# Side chains at the interface between a minibinder and a cupin domain

The target, a cupin type-2 domain-containing protein from Alphaproteobacteria: MIKHFPEVQADPGVTRQVLSDSPDLMVVAFRFQAEGAEGKLHKHPHVQSTYVESGHFVFSVDGKSFEVSPGESFVIPSNAVHGCKCLEPGILIDTFAPRRDDFLMSNP

The starting design, a 74-residue minibinder: GYADYLPDYARDPEGFREFILEEMERRGGSDRDFRIVEWLIEQMIRMLENGEDFDEEIRINYARDALDILESVR

In silico complex, binder last:
């Protein structure tokens, strides 16, 4: 069954939308609307895999920076400090394990 | 080379910003290179202004990455 979740405002110029979930994992689309929009530096215990669906970004993971292009993917380990800056508008598909319960509670 | 000065750059990101952007302009760095370097330095500045936890070692890594970009410009 396809479950439909709302698109929610995240950081300035960035929205997020849960695409699917179970207790063990969650897939989320982060849509960056303009060059210069940032995914703010933060950390969480969830392991994250990020796939670049479109656009172009620079990421930092524990202070190591790298550019990513469509079709590329990488893992952010548990509690690694990470963030990004949008260089060309696009979409990141993030998978979290376990599920980000906070994305379910903050918006119905 | 520049690696010996990484802790100094991490402690003075504003001075580092002036230095590295002048060098990148002199070497003809691309617009993309400038945007990435600016973002790295902005993170260093924000960390100092917000007062920590992502401490000096992460700022050193940002400075190292910015210098790596500079060295990749010719």
């Amino acid at each position: 069954m396809i479950k439909h979740f709302p698109e929610v405002q995240a950081d300035p110029g960035v929205t997020r939308q849960v695409l699917s979930d179970s207790p063990d994992l969650m897939v989320v689309a982060f849509r960056f609307q303009a060059e210069g929009a940032e995914g703010k530096l933060h950390k969480h215990p969830h392991v994250q895999s990020t796939y670049v669906e479109s656009g172009h970004f620079v990421f930092s993971v524990d202070g190591k920076s790298f550019e990513v292009s469509p079709g590329e993917s990488f893992v952010i380990p548990s509690n690694a400090v990470h963030g990004c800056k949008c260089l060309e508008p696009g979409i990141l598909i993030d998978t979290f394990a376990p599920r980000r319960d906070d994305f379910l509670m903050s918006n119905p | 080379g520049y690696a010996d000065y990484l802790p100094d750059y991490a402690r003075d990101p504003e001075g580092f910003r002036e230095f590295i952007l002048e060098e990148m302009e002199r070497r003809g760095g691309s617009d993309r290179d400038f945007r990435i370097v600016e973002w790295l330095i902005e993170q260093m500045i924000r960390m100092l202004e917000n007062g920590e936890d992502f401490d000096e070692e992460i700022r050193i890594n940002y400075a190292r990455d910015a210098l790596d970009i500079l060295e990749s410009v010719r």

The site lay across several β-strands of the target and their neighbouring loops. The strands contributed E38, H56, V58 to S60, K64, S65, E67, G83 to K85, L87 and E88, and the loops added K40 to K43, D62, G63 and V81. All structures and binding effects described here were computed, and none was measured.

Each variant was built on the best design up to that point, called the reference, and compared with it. Swaps always refer to binder residues.

## Helices 3 and 4 and the loop between them

The first swap was Y62F, in helix 4 of the binder. The starting design had no reliable modelled position on the target, so no partners could be assigned to Y62. According to the prediction, the Y62F variant bound the target better than the starting design, and it became the reference.

F62 rested against the target's L41, S60 and G63. Phenylalanine is tyrosine without the hydroxyl, a group that is costly to bury unless it finds a hydrogen-bond partner. The plain ring probably suited this tight, partly nonpolar spot better.

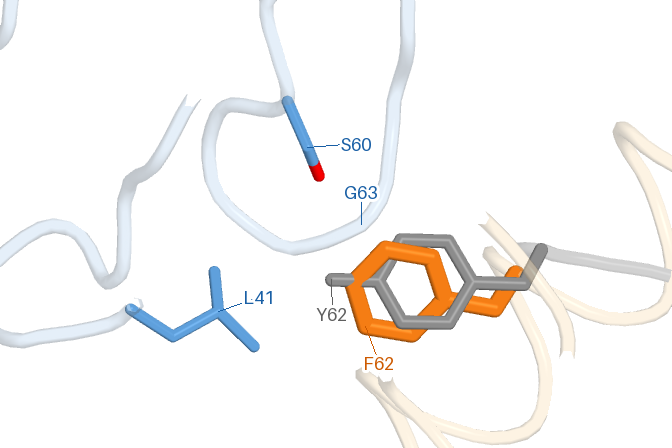
Y62F beside the target's L41, S60 and G63, with the old side chain in gray, the new one in orange and target residues in blue. The close-ups each come from a single predicted structure, whose polar contacts are dashed; only those that persist from model to model count as bonds in the text.

R35K/I36K changed two neighbours in helix 3. The binder's R35 had formed a salt bridge with the target's E35, and I36 had lain against the target's E67. Versus the reference, this variant was probably the weaker binder, and it was set aside.

K35 kept the bridge to E35, while K36 touched the target's V58 and E67 and paired with the charge of E67. The binder's D65 also came to rest against the target's S65. These added contacts did not explain the result. Placing a charged lysine beside nonpolar V58 may have been costly, but the two swaps were not tested apart.

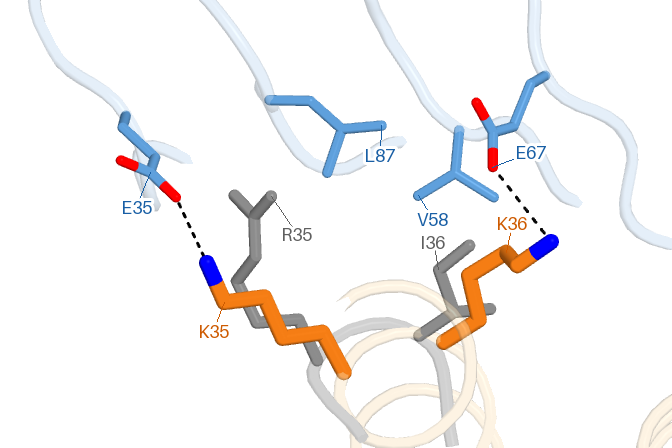
R35K/I36K with the target's E35, V58, E67 and L87.

F54A trimmed an aromatic side chain in the loop between helices 3 and 4, where F54 had leaned on the target's V81. F54A in the binder was expected to leave affinity for the target intact, and the reference kept F54.

Alanine made no lasting contact with the target. The ring's contact with V81 was therefore probably worth little, as is common for contacts at the rim of an interface.

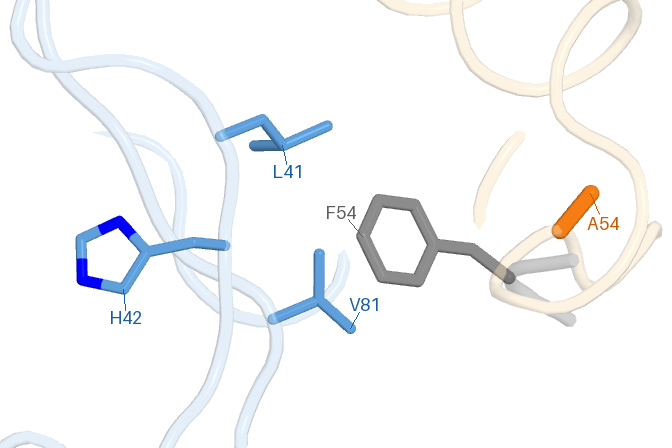
F54A near the target's L41, H42 and V81.

F54V put a small branched side chain in place of the same ring, which had touched the target's V81. The computed result was essentially unaltered binding, and the reference stood.

Like alanine, valine did not stay in touch with the target. Together the two variants suggested that little depended on side-chain size here.

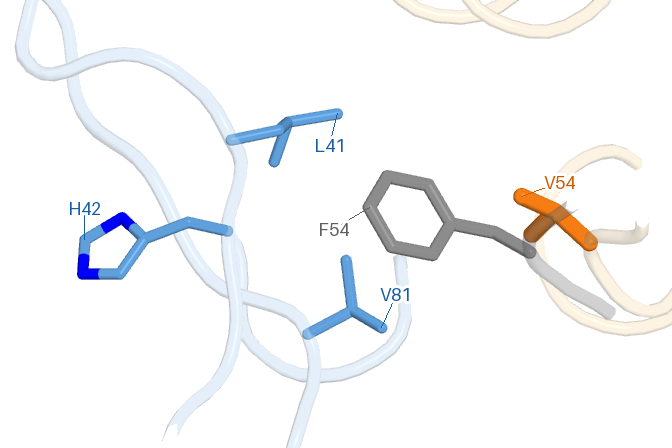
F54V near the target's L41, H42 and V81.

## Helix 3 over the strands

W39F reduced a tryptophan in helix 3 to a single ring. W39 had covered two stretches of target strand, V58 to S60 and G83 to K85. What W39F produced in the model was much weaker binding, and it was discarded.

The binder could no longer be placed on the target with confidence. Glycine has no side chain and serine a small one, so the target's G83 and S60 probably left a shallow hollow for the broad indole. Phenylalanine, although aromatic and nonpolar, was apparently no substitute in size or shape.

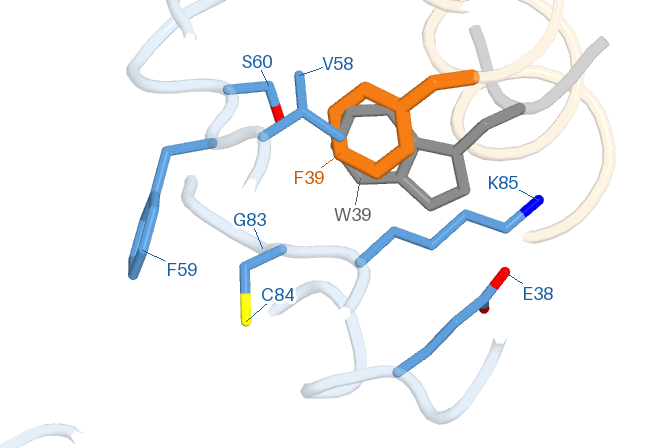
W39F with the target's E38, V58 to S60 and G83 to K85.

R32S shortened an arginine earlier in helix 3. R32 had made a hydrogen bond to the target's H56 and a salt bridge with its E67. The prediction had this variant binding worse than the reference, so R32 stayed.

Serine only grazed E67. Elsewhere, the binder's R35 lost its bridge to the target's E35, and the binder's I58 left the target's D62. Serine has neither the reach nor the charge to pair with E67 as arginine had, and losing that attachment may have loosened the wider interface.

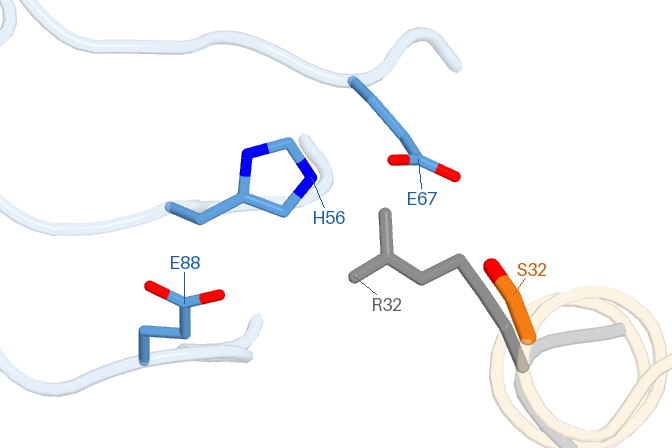
R32S with the target's H56, E67 and E88.

W39H exchanged the indole lying across the target's V58 to S60 and G83 to K85 for an imidazole. Versus the reference, the W39H variant was predicted to be a far weaker binder, and it was dropped.

Again the model found no dependable arrangement of the two proteins. Histidine offers a ring NH, as tryptophan does, but is smaller and more polar. Since neither a nonpolar nor a polar single ring had served, the full area of the indole was probably what mattered.

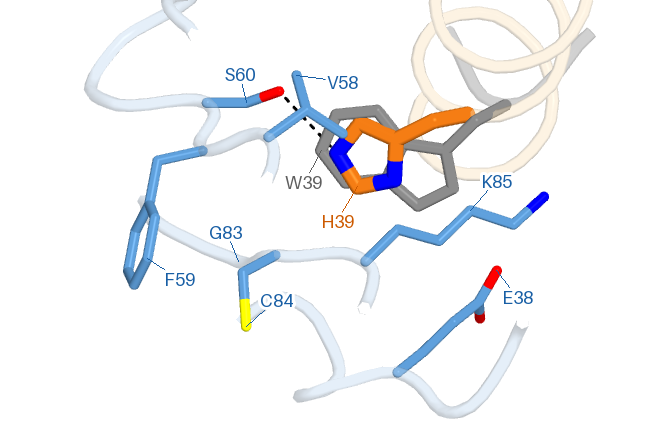
W39H with the target's E38, V58 to S60 and G83 to K85.

## Around the target's S65 and E67

D65S replaced an aspartate in helix 4. The binder's D65 had hydrogen-bonded to the target's S65, including its backbone. D65S was expected to raise affinity for the target greatly, and this variant became the reference.

The new serine hydrogen-bonded to the backbone of both G63 and S65 in the target. The binder's F62 also gained a backbone-to-backbone hydrogen bond with the target's G63. A serine hydroxyl can donate as well as accept a hydrogen bond, whereas a charged aspartate only accepts and is costly to remove from water. The smaller, neutral group probably let helix 4 settle closer to the target's backbone.

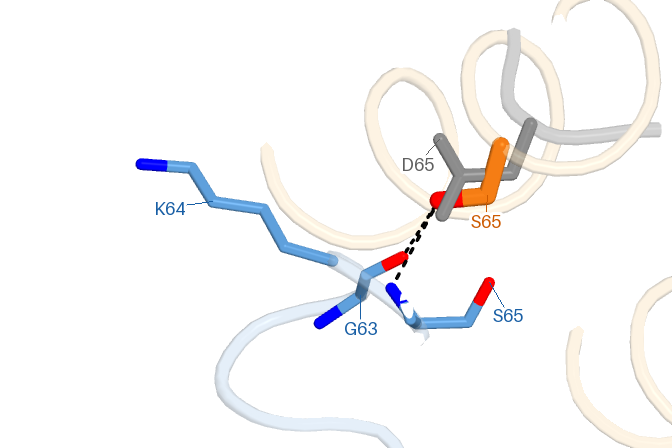
D65S with the target's G63, K64 and S65.

I36L exchanged one isomer for another in helix 3. In the current reference, I36 sat among the target's V58, E67 and L87. The computation gave much weaker binding for I36L, so isoleucine was retained.

Leucine touched only V58, and the binder's R32 lost a salt bridge it had been making with the target's E88. Isoleucine branches at the β-carbon and leucine one atom farther out. That difference probably spoiled a close fit and disturbed the arginine one turn away, so nonpolar character alone was not enough.

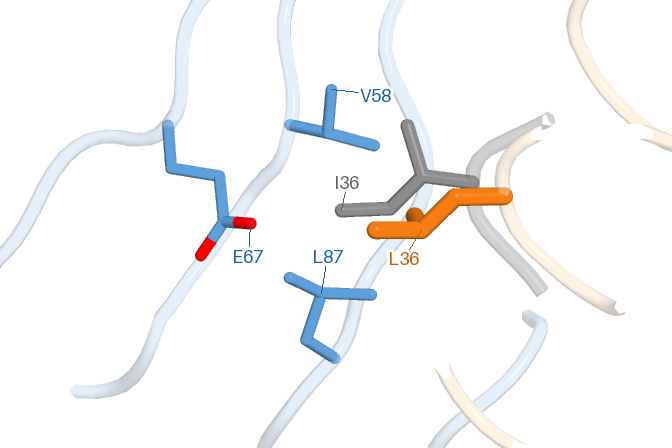
I36L with the target's V58, E67 and L87.

R32Y put an aromatic ring in place of the arginine, which by now hydrogen-bonded to the target's H56 and bridged to both E67 and E88. According to the prediction, the R32Y variant bound worse than the reference, and it was not kept.

Tyrosine hydrogen-bonded to H56 and E67 and lay against the target's E67 and L87, but it could form no salt bridge. The binder's I36 also slipped off the target's V58. As with serine, the likely shortcoming was the lack of a positive charge beside the glutamates.

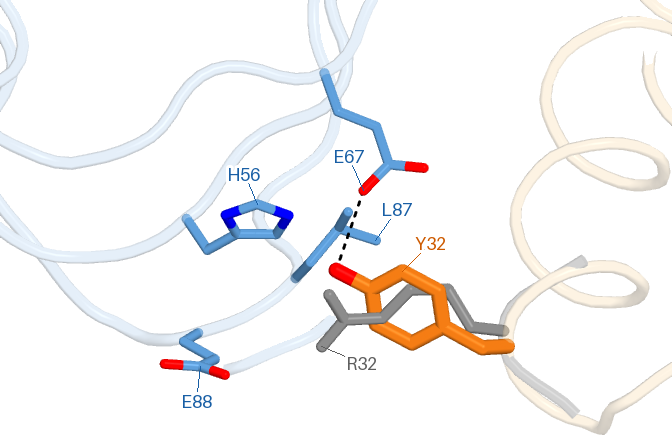
R32Y with the target's H56, E67, L87 and E88.

R32K/F54M combined a swap in helix 3 with one in the loop. R32 had engaged the target's H56, E67 and E88, and F54 had touched its V81. Versus the reference, this variant was probably an equally good binder, and neither swap was carried forward.

K32 lay along E67 and kept that salt bridge, without the links to H56 and E88. M54 had no persistent target partner. Although neither swap was tested alone, the result fitted the idea that position 32 chiefly needed a long, positive side chain and that position 54 was permissive.

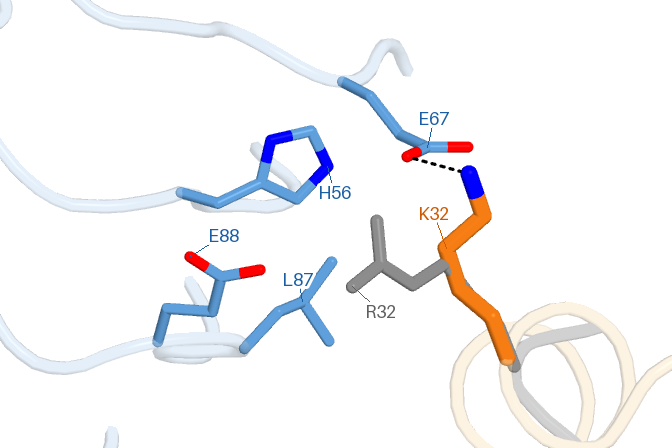
The R32K swap of this variant, with the target's H56, E67, L87 and E88.

L40I was another exchange of isomers in helix 3, where L40 had only brushed the target's S65. The swap was expected to raise affinity for the target, and it entered the reference.

I40 made firmer contact with the target's S65, and the binder's own S65 now nestled against that residue too. Branching near the backbone probably filled the space beside the strand more snugly. The binder's E42 came close to the target's E38, an unfavourable pairing of like charges that was apparently outweighed.

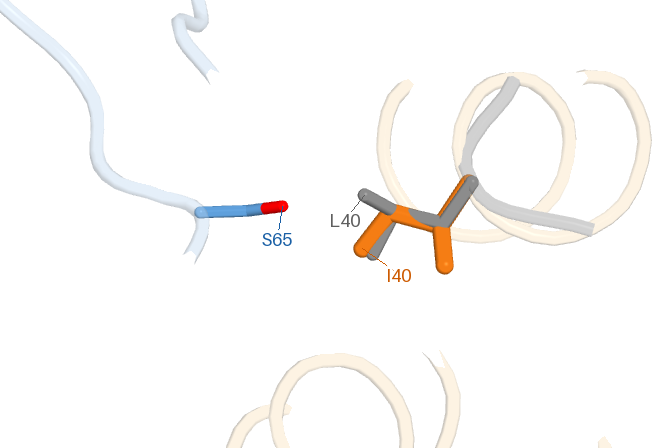
L40I with the target's S65.

I36M/I40F replaced both of these isoleucines. I36 had contacted the target's V58, E67 and L87, and I40 the target's S65. The computed outcome was far weaker binding, and the reference was unchanged.

M36 reached only V58, while F40 still touched the target's S65. The binder also lost the bridge from R32 to the target's E88, the contact of W39 with the target's F59, and the backbone bond from F62 to the target's G63. Such scattered losses suggested that the helices sat less well. Methionine repeated the contact pattern of leucine at position 36, but the bulky phenylalanine may have contributed as well.

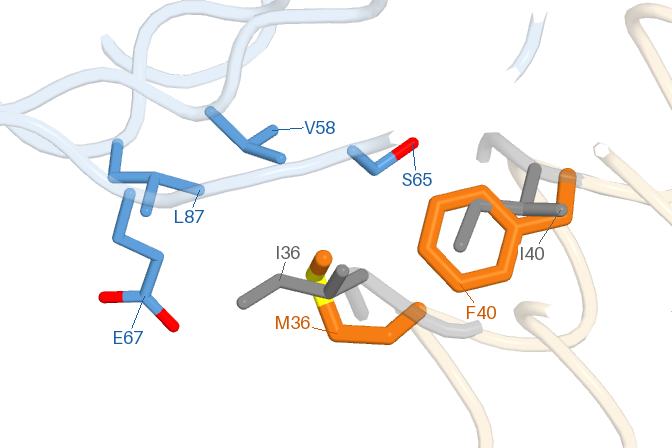
I36M/I40F with the target's V58, S65, E67 and L87.

## Along helices 2, 3 and 4

E56L made an acidic residue in helix 4 nonpolar. E56 had had no regular partner on the target. What E56L produced in the model was about the same binding, so the reference kept glutamate.

Leucine found no partner either. With the position out of the target's reach, the added nonpolar surface presumably had nothing to bind.

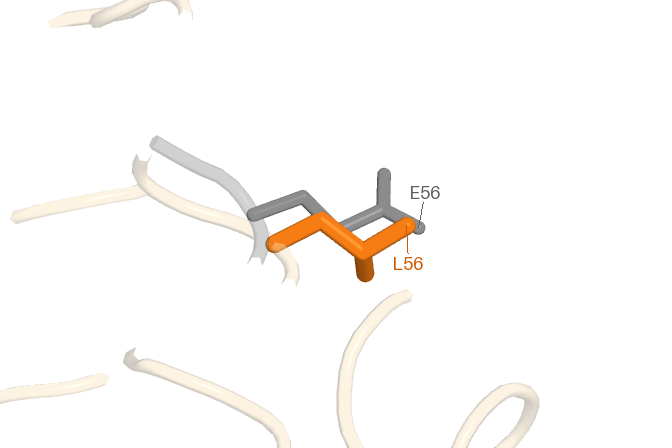
E56L, with no target residue near enough to be drawn.

R35Y replaced the helix 3 arginine that formed a salt bridge with the target's E35. According to the prediction, this variant bound no differently from the reference, and it was not adopted.

Tyrosine gave up the bridge and lay against the target's K85 and L87, while the binder's R32 gained contact with L87. Either the new packing offset the lost charge pair, or that pair had been worth little, as is often true of salt bridges exposed to water.

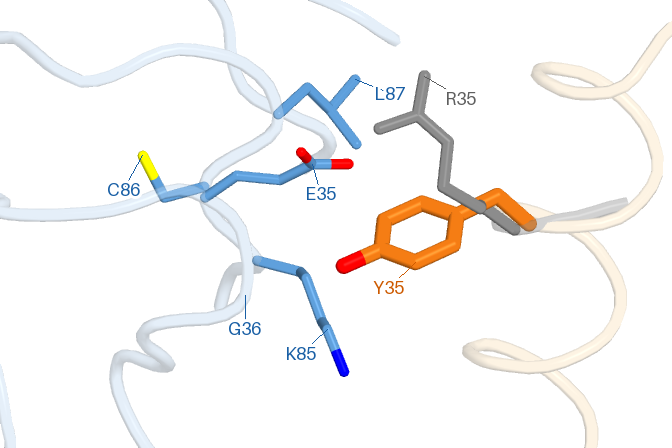
R35Y with the target's E35, G36, K85, C86 and L87.

Q43N shortened an amide side chain in helix 3 by one carbon. Q43 had made only glancing contact with the target's E38 and L41. Versus the reference, the Q43N variant was probably an equally good binder, and glutamine remained.

Asparagine rested on L41. A small polar group buries little nonpolar surface against a leucine, which may be why the contact made no clear difference.

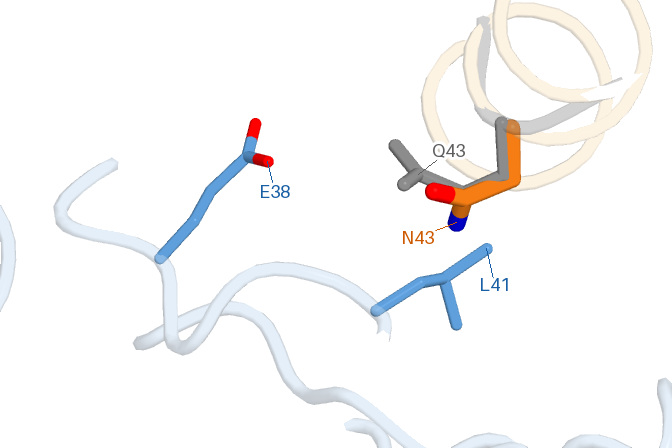
Q43N with the target's E38 and L41.

R35T/D55G paired a swap in helix 3 with one in the following loop. The binder's R35 had bridged to the target's E35, while D55 had had no stable contact with the target. Together the swaps were expected to raise affinity, and both joined the reference.

T35 lightly touched the target's K85 and L87, and G55 stayed clear of the target. The binder's R32 gained contact with L87, and its loop residue E52 formed a salt bridge with the target's K40. Glycine allows backbone angles that other residues disfavour and may have let the loop bring E52 into place. Threonine may also have eased the fit near L87, but neither swap could be credited alone.

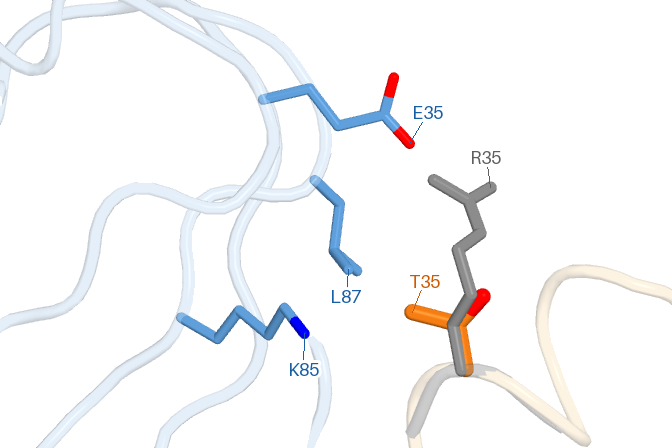
The R35T swap of this variant, with the target's E35, K85 and L87.

I40Y introduced a large aromatic side chain where I40 had sat against the target's S65. The computation gave much weaker binding, and I40 was kept.

Tyrosine reached the target's V58 as well as its S65, but the close packing between the binder's S65 and the target's S65 was lost. The ring probably crowded a space suited to a compact side chain, a reading also consistent with the earlier variant containing F40.

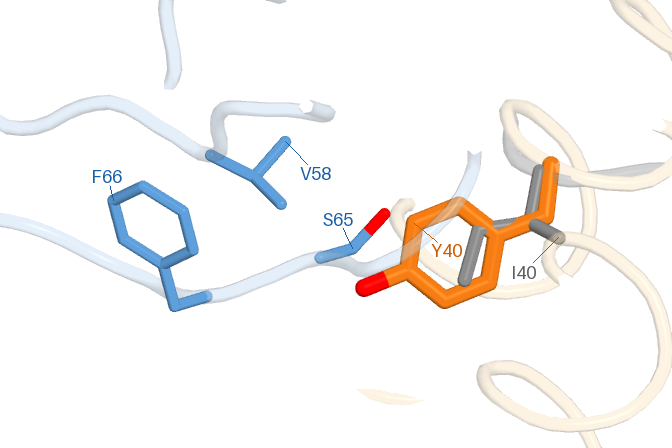
I40Y with the target's V58, S65 and F66.

L21M changed a residue in helix 2 that had made no sustained contact with the target. The modelled effect was essentially unaltered binding, and the reference stood.

Methionine likewise stayed away from the target. The bridge between the binder's E52 and the target's K40 disappeared without an evident penalty, which cautioned against attributing the gain of R35T/D55G to that bridge alone.

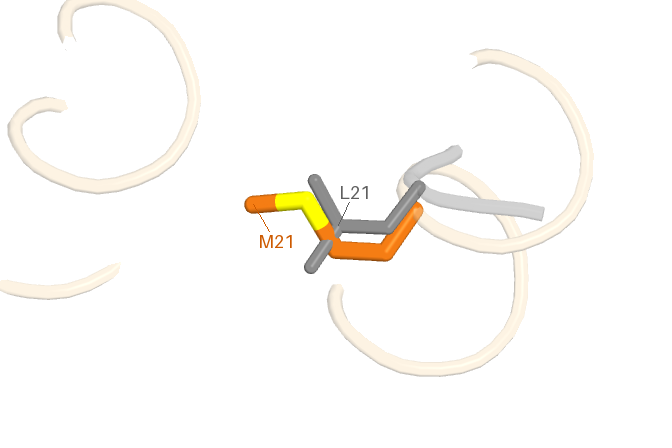
L21M, with no target residue near enough to be drawn.

## The interface as a whole

The best design carried R35T/L40I/D55G/Y62F/D65S. It was predicted to bind far better than the starting design, and its interface was modelled with confidence.

Its sequence: GYADYLPDYARDPEGFREFILEEMERRGGSDRDFTIVEWIIEQMIRMLENGEDFGEEIRINFARSALDILESVR

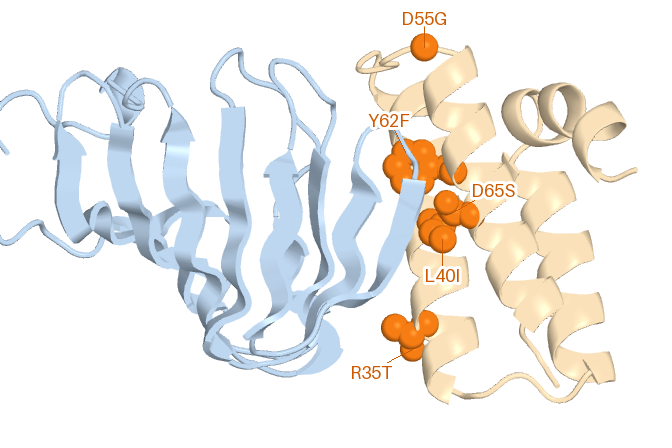
The final complex, with the target in pale blue, the binder in pale orange and the side chains that differ from the start as orange spheres.

On helix 3, the predictions favoured tryptophan at binder position 39, spanning the target's V58 to S60 and G83 to K85. They favoured isoleucine both at 36, among the target's V58, E67 and L87, and at 40, against its S65. Position 32 called for a long, positive side chain facing the target's E67, with arginine also reaching H56 and E88.

On helix 4, they favoured phenylalanine at 62, against the target's L41, S60 and G63, and a small, neutral serine at 65 to hydrogen-bond with the target's backbone. Threonine at 35 and glycine at 55 were favoured as a pair. Binder positions 21, 43, 54 and 56 tolerated the swaps tried. The contacts of the binder's R46 with the target's E38, M47 with L41, I58 with D62, and N61 with D62 to K64 were never tested directly.

The predictions argued against smaller rings at binder position 39, departures from isoleucine at 36, bulky aromatics at 40, uncharged residues at 32, tyrosine at 62 and aspartate at 65. Overall, they favoured side chains shaped closely to the target's strands over those that merely added contacts.